# Designing a minibinder for a DUF3828 domain-containing protein

Target sequence: MRKLFPLLLLATALHQPLALADCTSSPKPVAEAFYNWYLESFSNEKDPITDDLPHLQQYVTEALIGRIKKQMSSPEGLEEDYFLKTQDYMDEWLTRIKVSEPQVQGTSARESVTLGNTPDTTQIVDLLLVKDKGCWKINEVLATTDQSE

Starting binder: ERVVILMLTAPEGRRAVLTAVQEREAGRSTLKLSLRFPDDPDPEPRPIAEVERDDGRPFVKIRAKFLDDDTLRVDLFDADGDVEEFVVDLDQ

In silico complex, binder last:
């Protein structure tokens, strides 16, 4: 505990802004920045769609936001978090975010995000991104079949 | 230990957060649900239900929906399907 003083100063210096401004070159930094921010919000019990929509709009297309809001308003609602594709949250995910190399075709891209690194707690999602007004943005999130059961 | 967090919308757009913590010991599973409203002046979580199973089988999915301002419907599932359905009166 008494060694927290110098590490705390170092930690604040290392928490520089994520590559939010680098949305034009590659979908990988966008997905990395998004899931880091999203999980940090989630760990504080914040819902970005309702609590920080302008920030969400930097990473996610208006089309996807619209589809999510429509489903949230439906009688069935959402049975799980849209971006995590699960009801679970594991604290280890915040420090265990891995994004695959993207498969880019023109203004579309695909990549996967792995949360966690133990067999029992790992969550994997697949992303479809599009280049929207010069910026890569998430346009769809799909669950994979290999992580939950 | 598994934690479930559901972001819910109550009537008129009021935001709610349902948290479910599942504990499993000695052939029992206990699911403790709490609810908070982050926009309220006092947004502290309120315990709203505790459900136990003597067979040790975990709950694997939760469905929750506001029926009105003071009423929350909860459905609980294990790996075989829907095993518990109840309504919580939040006015108490």
């Amino acid at each position: 505990m008494r060694k927290l003083f110098p590490l705390l100063l170092l930690a604040t210096a290392l928490h520089q802004p994520l590559a939010l401004a680098d949305c034009t070159s590659s979908p990988k930094p966008v997905a990395e920045a998004f899931y880091n921010w999203y999980l940090e919000s989630f760990s504080n019990e914040k819902d970005p769609i309702t609590d920080d929509l302008p920030h969400l709009q930097q990473y996610v297309t208006e089309a996807l936001i619209g589809r999510i809001k429509k489903q949230m308003s439906s009688p069935e609602g959402l049975e799980e978090d849209y971006f995590l594709k699960t009801q679970d949250y594991m604290d280890e995910w915040l420090t265990r975010i891995k994004v695959s190399e993207p498969q880019v075709q023109g203004t579309s891209a695909r990549e996967s995000v792995t949360l966690g690194n133990t067999p029992d707690t790992t969550q994997i999602v697949d992303l479809l991104l599009v280049k929207d007004k010069g910026c890569w943005k998430i346009n769809e999130v799909l669950a994979t079949t290999d992580q939950s059961e | 230990e598994r934690v479930v967090i559901l972001m819910l919308t109550a009537p008129e757009g009021r935001r709610a957060v349902l948290t479910a913590v599942q504990e499993r010991e000695a052939g029992r599973s206990t699911l403790k649900l709490s609810l908070r409203f982050p926009d309220d002046p006092d947004p502290e979580p309120r315990p709203i239900a505790e459900v136990e199973r003597d067979d040790g089988r975990p709950f694997v999915k939760i469905r929750a929906k506001f029926l009105d301002d003071d009423t929350l419907r909860v459905d609980l599932f294990d790996a075989d399907g829907d095993v518990e359905e109840f309504v919580v009166d939040l006015d108490q």

All structures and outcomes here are computed, so every verdict on binding is a prediction and not a measurement.

## Arginine 15 to asparagine, arginine 36 to lysine, isoleucine 62 to histidine

Problem: How do these binder mutations compare with the starting design?

Solution: The variant ranks worse, and the start remains the running best. Originally, Arg15 and Arg36 form salt bridges with the target's Asp51 and Glu45, and the backbone of Ile62 hydrogen-bonds to target Gln87. The variant cannot be placed reliably, so its contacts offer no explanation.

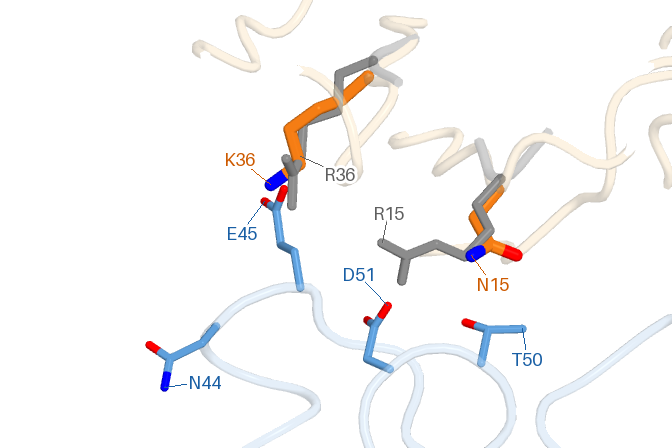
Arginine 15 to asparagine and arginine 36 to lysine, overlaid on the earlier pose near target Glu45, Thr50 and Asp51, with old side chains gray, new ones orange and the target blue. In every panel, a dashed line is a polar contact in that particular model; the text follows the consensus of the predictions, so the two can differ.

## Methionine 7 to alanine, threonine 9 to valine

Problem: What follows from changing the binder's first strand?

Solution: Predicted affinity is much higher, making this the running best. Ala7 gives up methionine's packing on target Phe42, Glu45 and Asp47, while Val9 packs on target Met72, which threonine only grazed. Binder Ile5 and Val17 also gain packing, so the strand may settle differently.

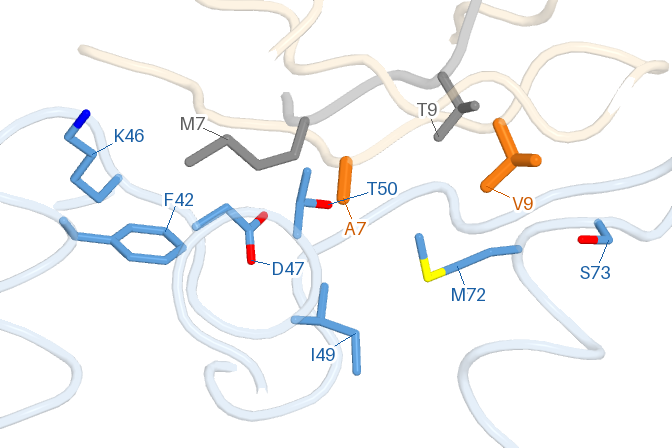
Methionine 7 to alanine and threonine 9 to valine, near target Phe42, Asp47 and Met72.

## Glutamate 1 to lysine, valine 4 to threonine, isoleucine 5 to methionine

Problem: How does this reworked N-terminus fare?

Solution: The modelled interface improves greatly, and all three mutations join the running best. The pose shifts. Unlike the unengaged glutamate, Lys1 hydrogen-bonds to the backbones of target Ser43 and Asp91. Thr4 adds a hydrogen bond to target Asp88, and Met5 extends isoleucine's packing to target Lys46 and Asp47. A positive charge plausibly suits this acidic surface, though no mutation is tested alone.

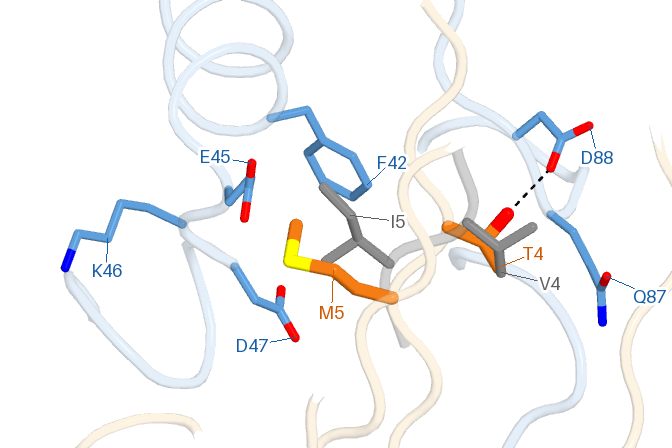
Isoleucine 5 to methionine and valine 4 to threonine, near target Phe42, Lys46, Asp47 and Asp88.

## Arginine 2 to glutamine, threonine 4 to valine, leucine 6 to arginine

Problem: What if the strand's charges are rearranged?

Solution: The variant ranks far worse and is dropped. Gln2 reduces a salt bridge with target Asp88 to a hydrogen bond, and Val4 cannot supply threonine's bond to the same aspartate. Arg6 moves from target Gln87 to Leu78 and Glu79, apparently without compensating.

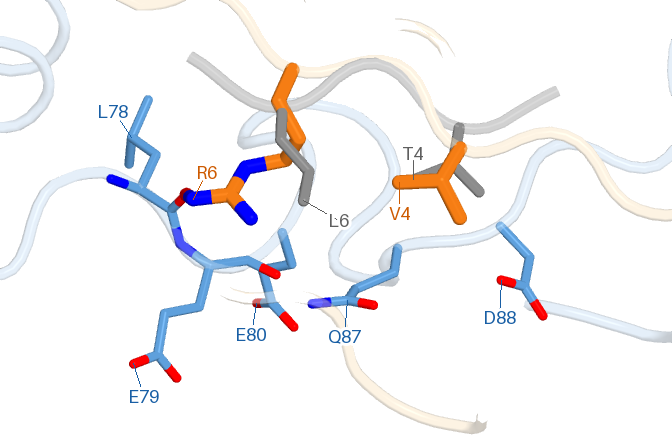
Leucine 6 to arginine and threonine 4 to valine, near target Leu78, Glu79, Gln87 and Asp88.

## Alanine 7 to tyrosine, valine 17 to threonine

Problem: What do an aromatic ring and a second-strand hydroxyl do?

Solution: They are predicted to improve binding, and both enter the running best. Alanine packed only on target Met72. Tyr7 also packs on Asp47 and Leu78, hydrogen-bonds to Asp47 and pairs its backbone with Leu78. Thr17 is as peripheral as valine was, so tyrosine seems the likelier contributor. Binder Lys1 also gains a salt bridge with target Glu45.

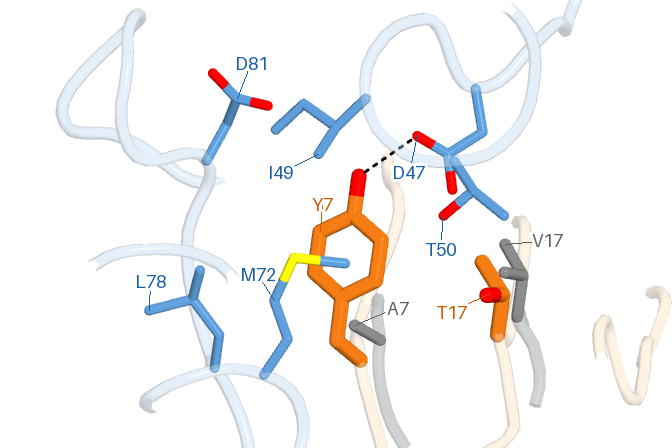
Alanine 7 to tyrosine and valine 17 to threonine, near target Asp47, Thr50, Met72 and Leu78.

## Isoleucine 62 to leucine, arginine 63 to leucine

Problem: How do two leucines in the binder's fifth strand compare?

Solution: The ranking is about level, so the running best stands. Leu62 keeps the backbone hydrogen bond to target Gln87, which needs no particular side chain. Leu63 loses the salt bridge with target Glu79, suggesting that this pair contributes little.

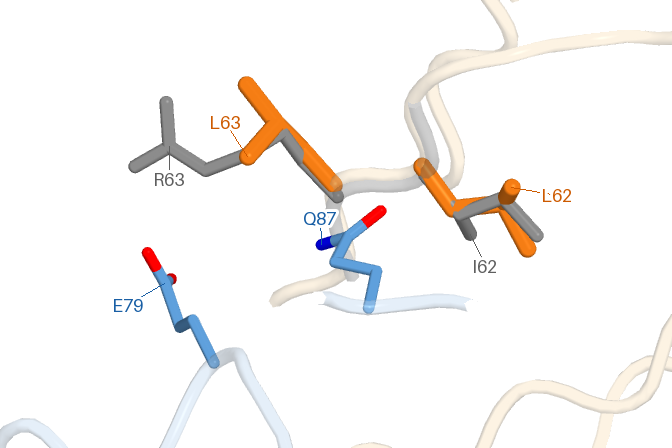
Isoleucine 62 to leucine and arginine 63 to leucine, near target Glu79 and Gln87.

## Tyrosine 7 to leucine, valine 60 to lysine

Problem: What comes of an aliphatic side chain at 7 and a charge at 60?

Solution: By the model, the variant is far less likely to bind, and it is discarded. The binder adopts a different pose, where Leu7 keeps none of tyrosine's contacts and Lys60 forms a salt bridge with target Asp88, which valine only brushed. Either mutation could drive the move.

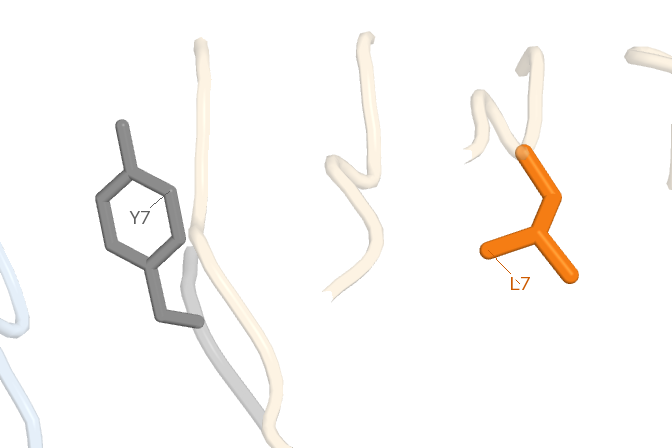
Tyrosine 7 to leucine, with the old binder overlaid on the new pose and no target residue close enough to draw.

## Lysine 1 to glutamate, threonine 4 to valine, methionine 5 to proline

Problem: How do two reversions and a proline perform?

Solution: The modelled interface deteriorates sharply, and the running best stays. Glu1 loses lysine's links to target Ser43, Glu45 and Asp91, Val4 loses the Asp88 hydrogen bond, and Pro5 packs only on Phe42. Proline lacks a backbone NH and fits strands poorly, which may help explain why binder Val3 stops pairing with target Tyr89.

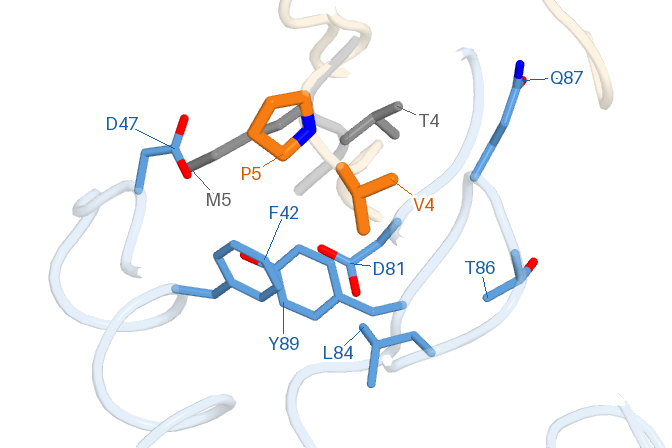
Methionine 5 to proline and threonine 4 to valine, near target Phe42, Asp47 and Gln87.

## Lysine 1 to tyrosine, valine 9 to histidine

Problem: What happens with a ring at each end of the first strand?

Solution: Predicted affinity is much lower, so neither is kept. Tyr1 packs on target Tyr89 and Asp91 but has only a hydrogen bond to Glu45, where lysine had a salt bridge. His9 adds a bond to the backbone of target Met72. The missing charge may outweigh these gains.

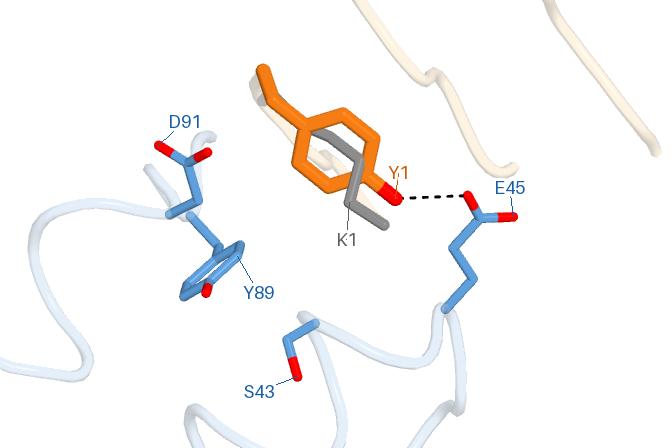
Lysine 1 to tyrosine, near target Ser43, Glu45, Tyr89 and Asp91.

## Lysine 1 to leucine, tyrosine 7 to alanine

Problem: What is the effect of making both positions nonpolar?

Solution: This is predicted to impair binding severely and is not carried forward. Backbone pairing with target Asp91 and Leu78 survives, but Leu1 loses Ser43 and Glu45, and Ala7 loses Asp47. Backbone bonds alone appear insufficient.

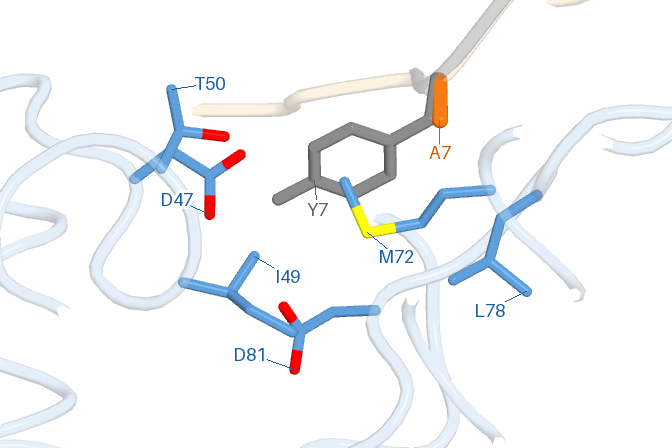
Tyrosine 7 to alanine, near target Asp47, Met72 and Leu78.

## Methionine 5 to asparagine, leucine 6 to alanine, isoleucine 62 to histidine

Problem: How does the binder fare with less hydrophobic bulk?

Solution: It ranks far below the running best, which stays. Asn5 trades packing on target Phe42, Glu45, Lys46 and Asp47 for a hydrogen bond to the Lys46 backbone. Ala6 no longer reaches target Gln87, while His62 keeps its backbone bond there. Lost packing is a plausible cause.

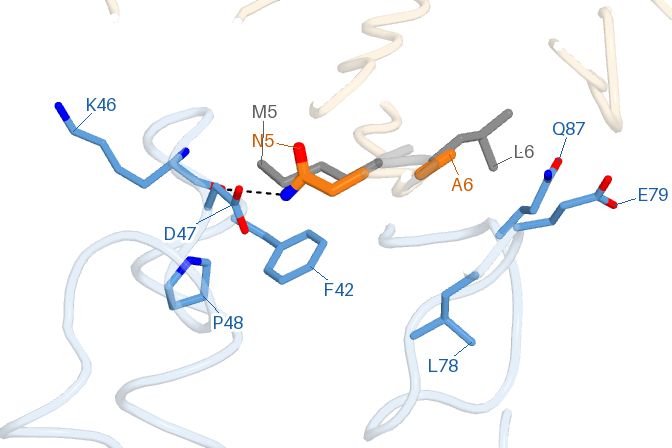
Methionine 5 to asparagine and leucine 6 to alanine, near target Phe42, Lys46, Glu79 and Gln87.

## Tyrosine 7 to tryptophan, arginine 63 to glutamine

Problem: What do a larger ring and a neutral amide change?

Solution: Predicted affinity is essentially unchanged, as is the running best. Trp7 reproduces tyrosine's contacts and adds packing on target Asp81, so either hydrogen-bonding aromatic seems to fit. Gln63 lets go of target Glu79 at no evident cost.

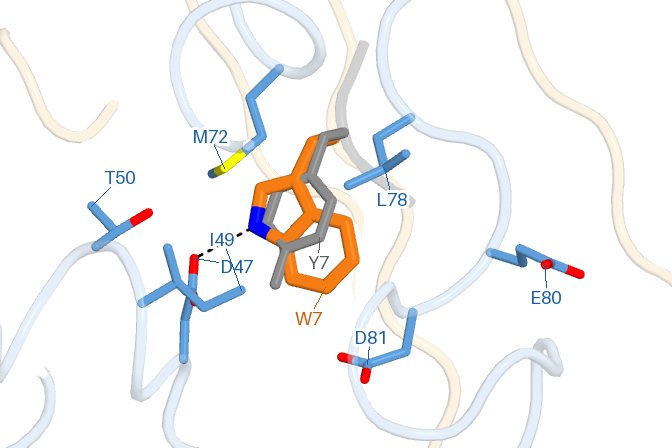
Tyrosine 7 to tryptophan, near target Asp47, Met72, Leu78 and Asp81.

## Arginine 2 to lysine, arginine 63 to methionine

Problem: What results from replacing these two arginines?

Solution: The variant ranks about the same and does not displace the running best. Lys2 preserves the salt bridge with target Asp88 and the packing on Met90, suggesting either cation serves. Met63 loses the apparently dispensable bridge to target Glu79.

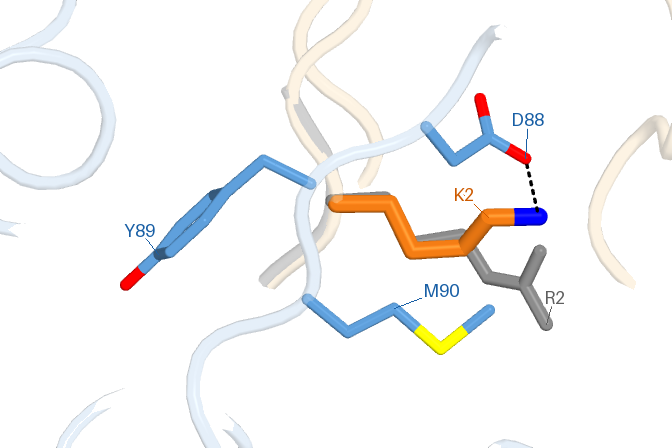
Arginine 2 to lysine, near target Asp88, Tyr89 and Met90.

## Lysine 1 to alanine, arginine 2 to isoleucine, valine 9 to glutamate

Problem: How does a more negative first strand compare?

Solution: The model finds it much less likely to bind, and it is set aside. Ala1 and Ile2 forfeit the salt bridges with target Glu45 and Asp88, Glu9 scarcely meets Ser73, where valine packed, and binder Tyr7 loses target Leu78. The added negative charge probably suits this acidic site poorly.

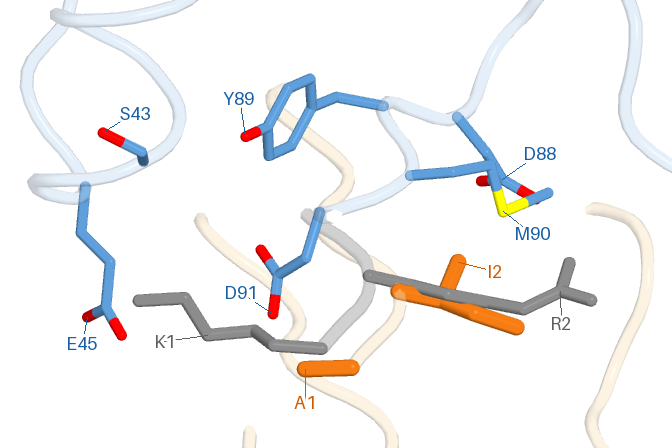
Lysine 1 to alanine and arginine 2 to isoleucine, near target Glu45, Asp88, Met90 and Asp91.

## Lysine 1 to arginine, threonine 4 to aspartate, arginine 36 to lysine

Problem: What happens when two cations are swapped and an acid added?

Solution: Predicted affinity is lower, leaving the running best in place. Arg1 keeps the salt bridge with target Glu45 and adds one with Asp91, while Lys36 keeps arginine's current bridge to Asp51. Asp4 is the likeliest cause, since it loses the hydrogen bond to target Asp88 and may repel it.

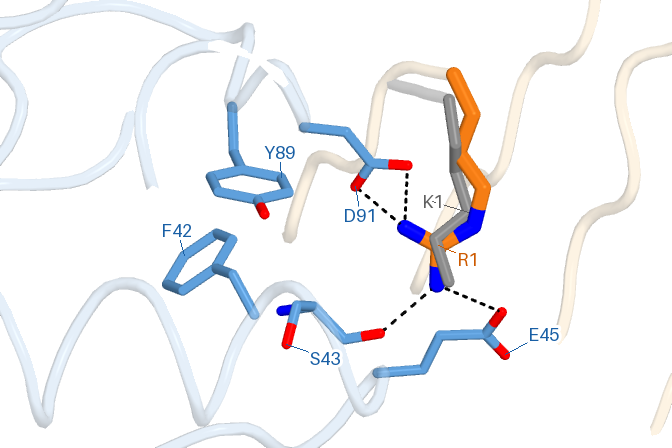
Lysine 1 to arginine, near target Ser43, Glu45 and Asp91.

## Threonine 4 to asparagine, leucine 6 to glutamine, arginine 36 to alanine

Problem: How do two amides and an alanine perform?

Solution: The modelled interface deteriorates, so none is adopted. Asn4 hydrogen-bonds to the backbone of target Gln87 instead of to Asp88, Gln6 stops packing on Gln87, and Ala36 loses the Asp51 salt bridge. Any of these could matter.

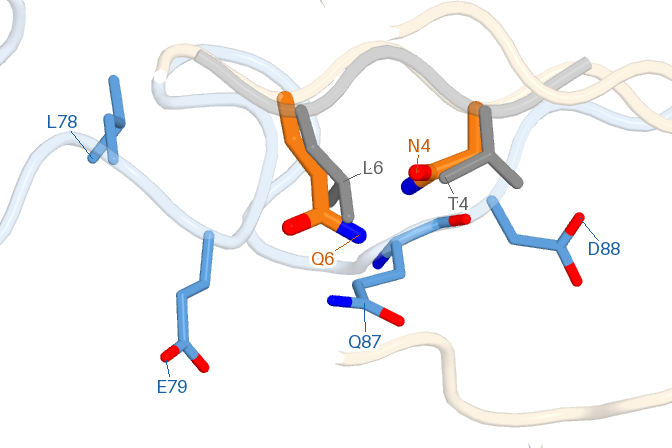
Threonine 4 to asparagine and leucine 6 to glutamine, near target Glu79, Gln87 and Asp88.

## Glutamate 23 to glycine, aspartate 42 to glutamate, lysine 61 to glutamine

Problem: What do mutations outside the first strand achieve here?

Solution: The ranking hardly moves, and the running best holds. Gly23 removes a like charge near target Glu45 without evident benefit. The binder's loop position 42 stays unengaged, and position 61 still only skims target Gln87.

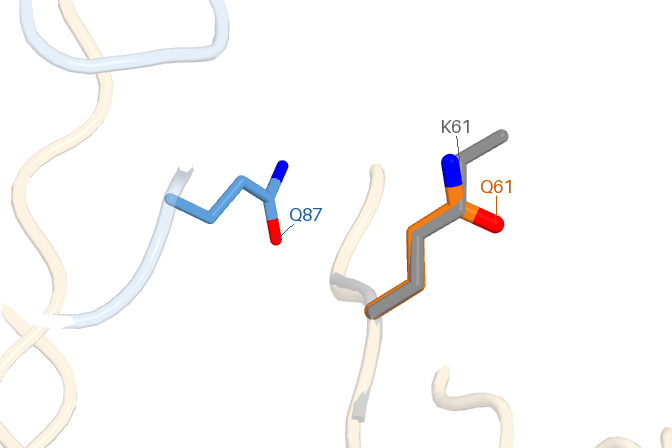
Lysine 61 to glutamine, near target Gln87.

## What this target wants from a binder

The best design overall is the variant that introduces Tyr7 and Thr17, carrying forward Lys1, Thr4, Met5 and Val9. It ranks far better than the start, with a confidently predicted interface.

Final binder: KRVTMLYLVAPEGRRATLTAVQEREAGRSTLKLSLRFPDDPDPEPRPIAEVERDDGRPFVKIRAKFLDDDTLRVDLFDADGDVEEFVVDLDQ

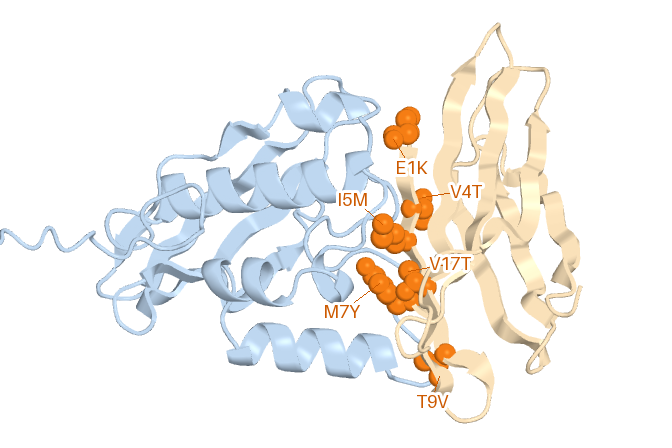
The final complex, with the target pale blue, the binder pale orange and side chains that differ from the start as orange spheres.

The predictions favor an interface carried by the binder's N-terminus and first strand, with positions 1, 3 and 7 pairing with the backbones of target Asp91, Tyr89 and Leu78. Since mutations always come in groups, individual preferences are inferences.

Binder positions 1 and 2 appear to want cations facing target Glu45 and Asp88. Threonine suits position 4, reaching Asp88, and methionine suits position 5, covering Phe42 and Glu45 through Asp47. Leucine at 6 packs on Glu79 and Gln87, and tyrosine or tryptophan at 7 spans Asp47, Met72 and Leu78. Valine remains the choice at 9, whereas positions 23, 42, 61 and 63 look tolerant.

The predictions argue against removing the N-terminal positive charges, adding acids to the first strand, putting proline in it, or giving up its packing at positions 5 to 7 for isolated polar contacts.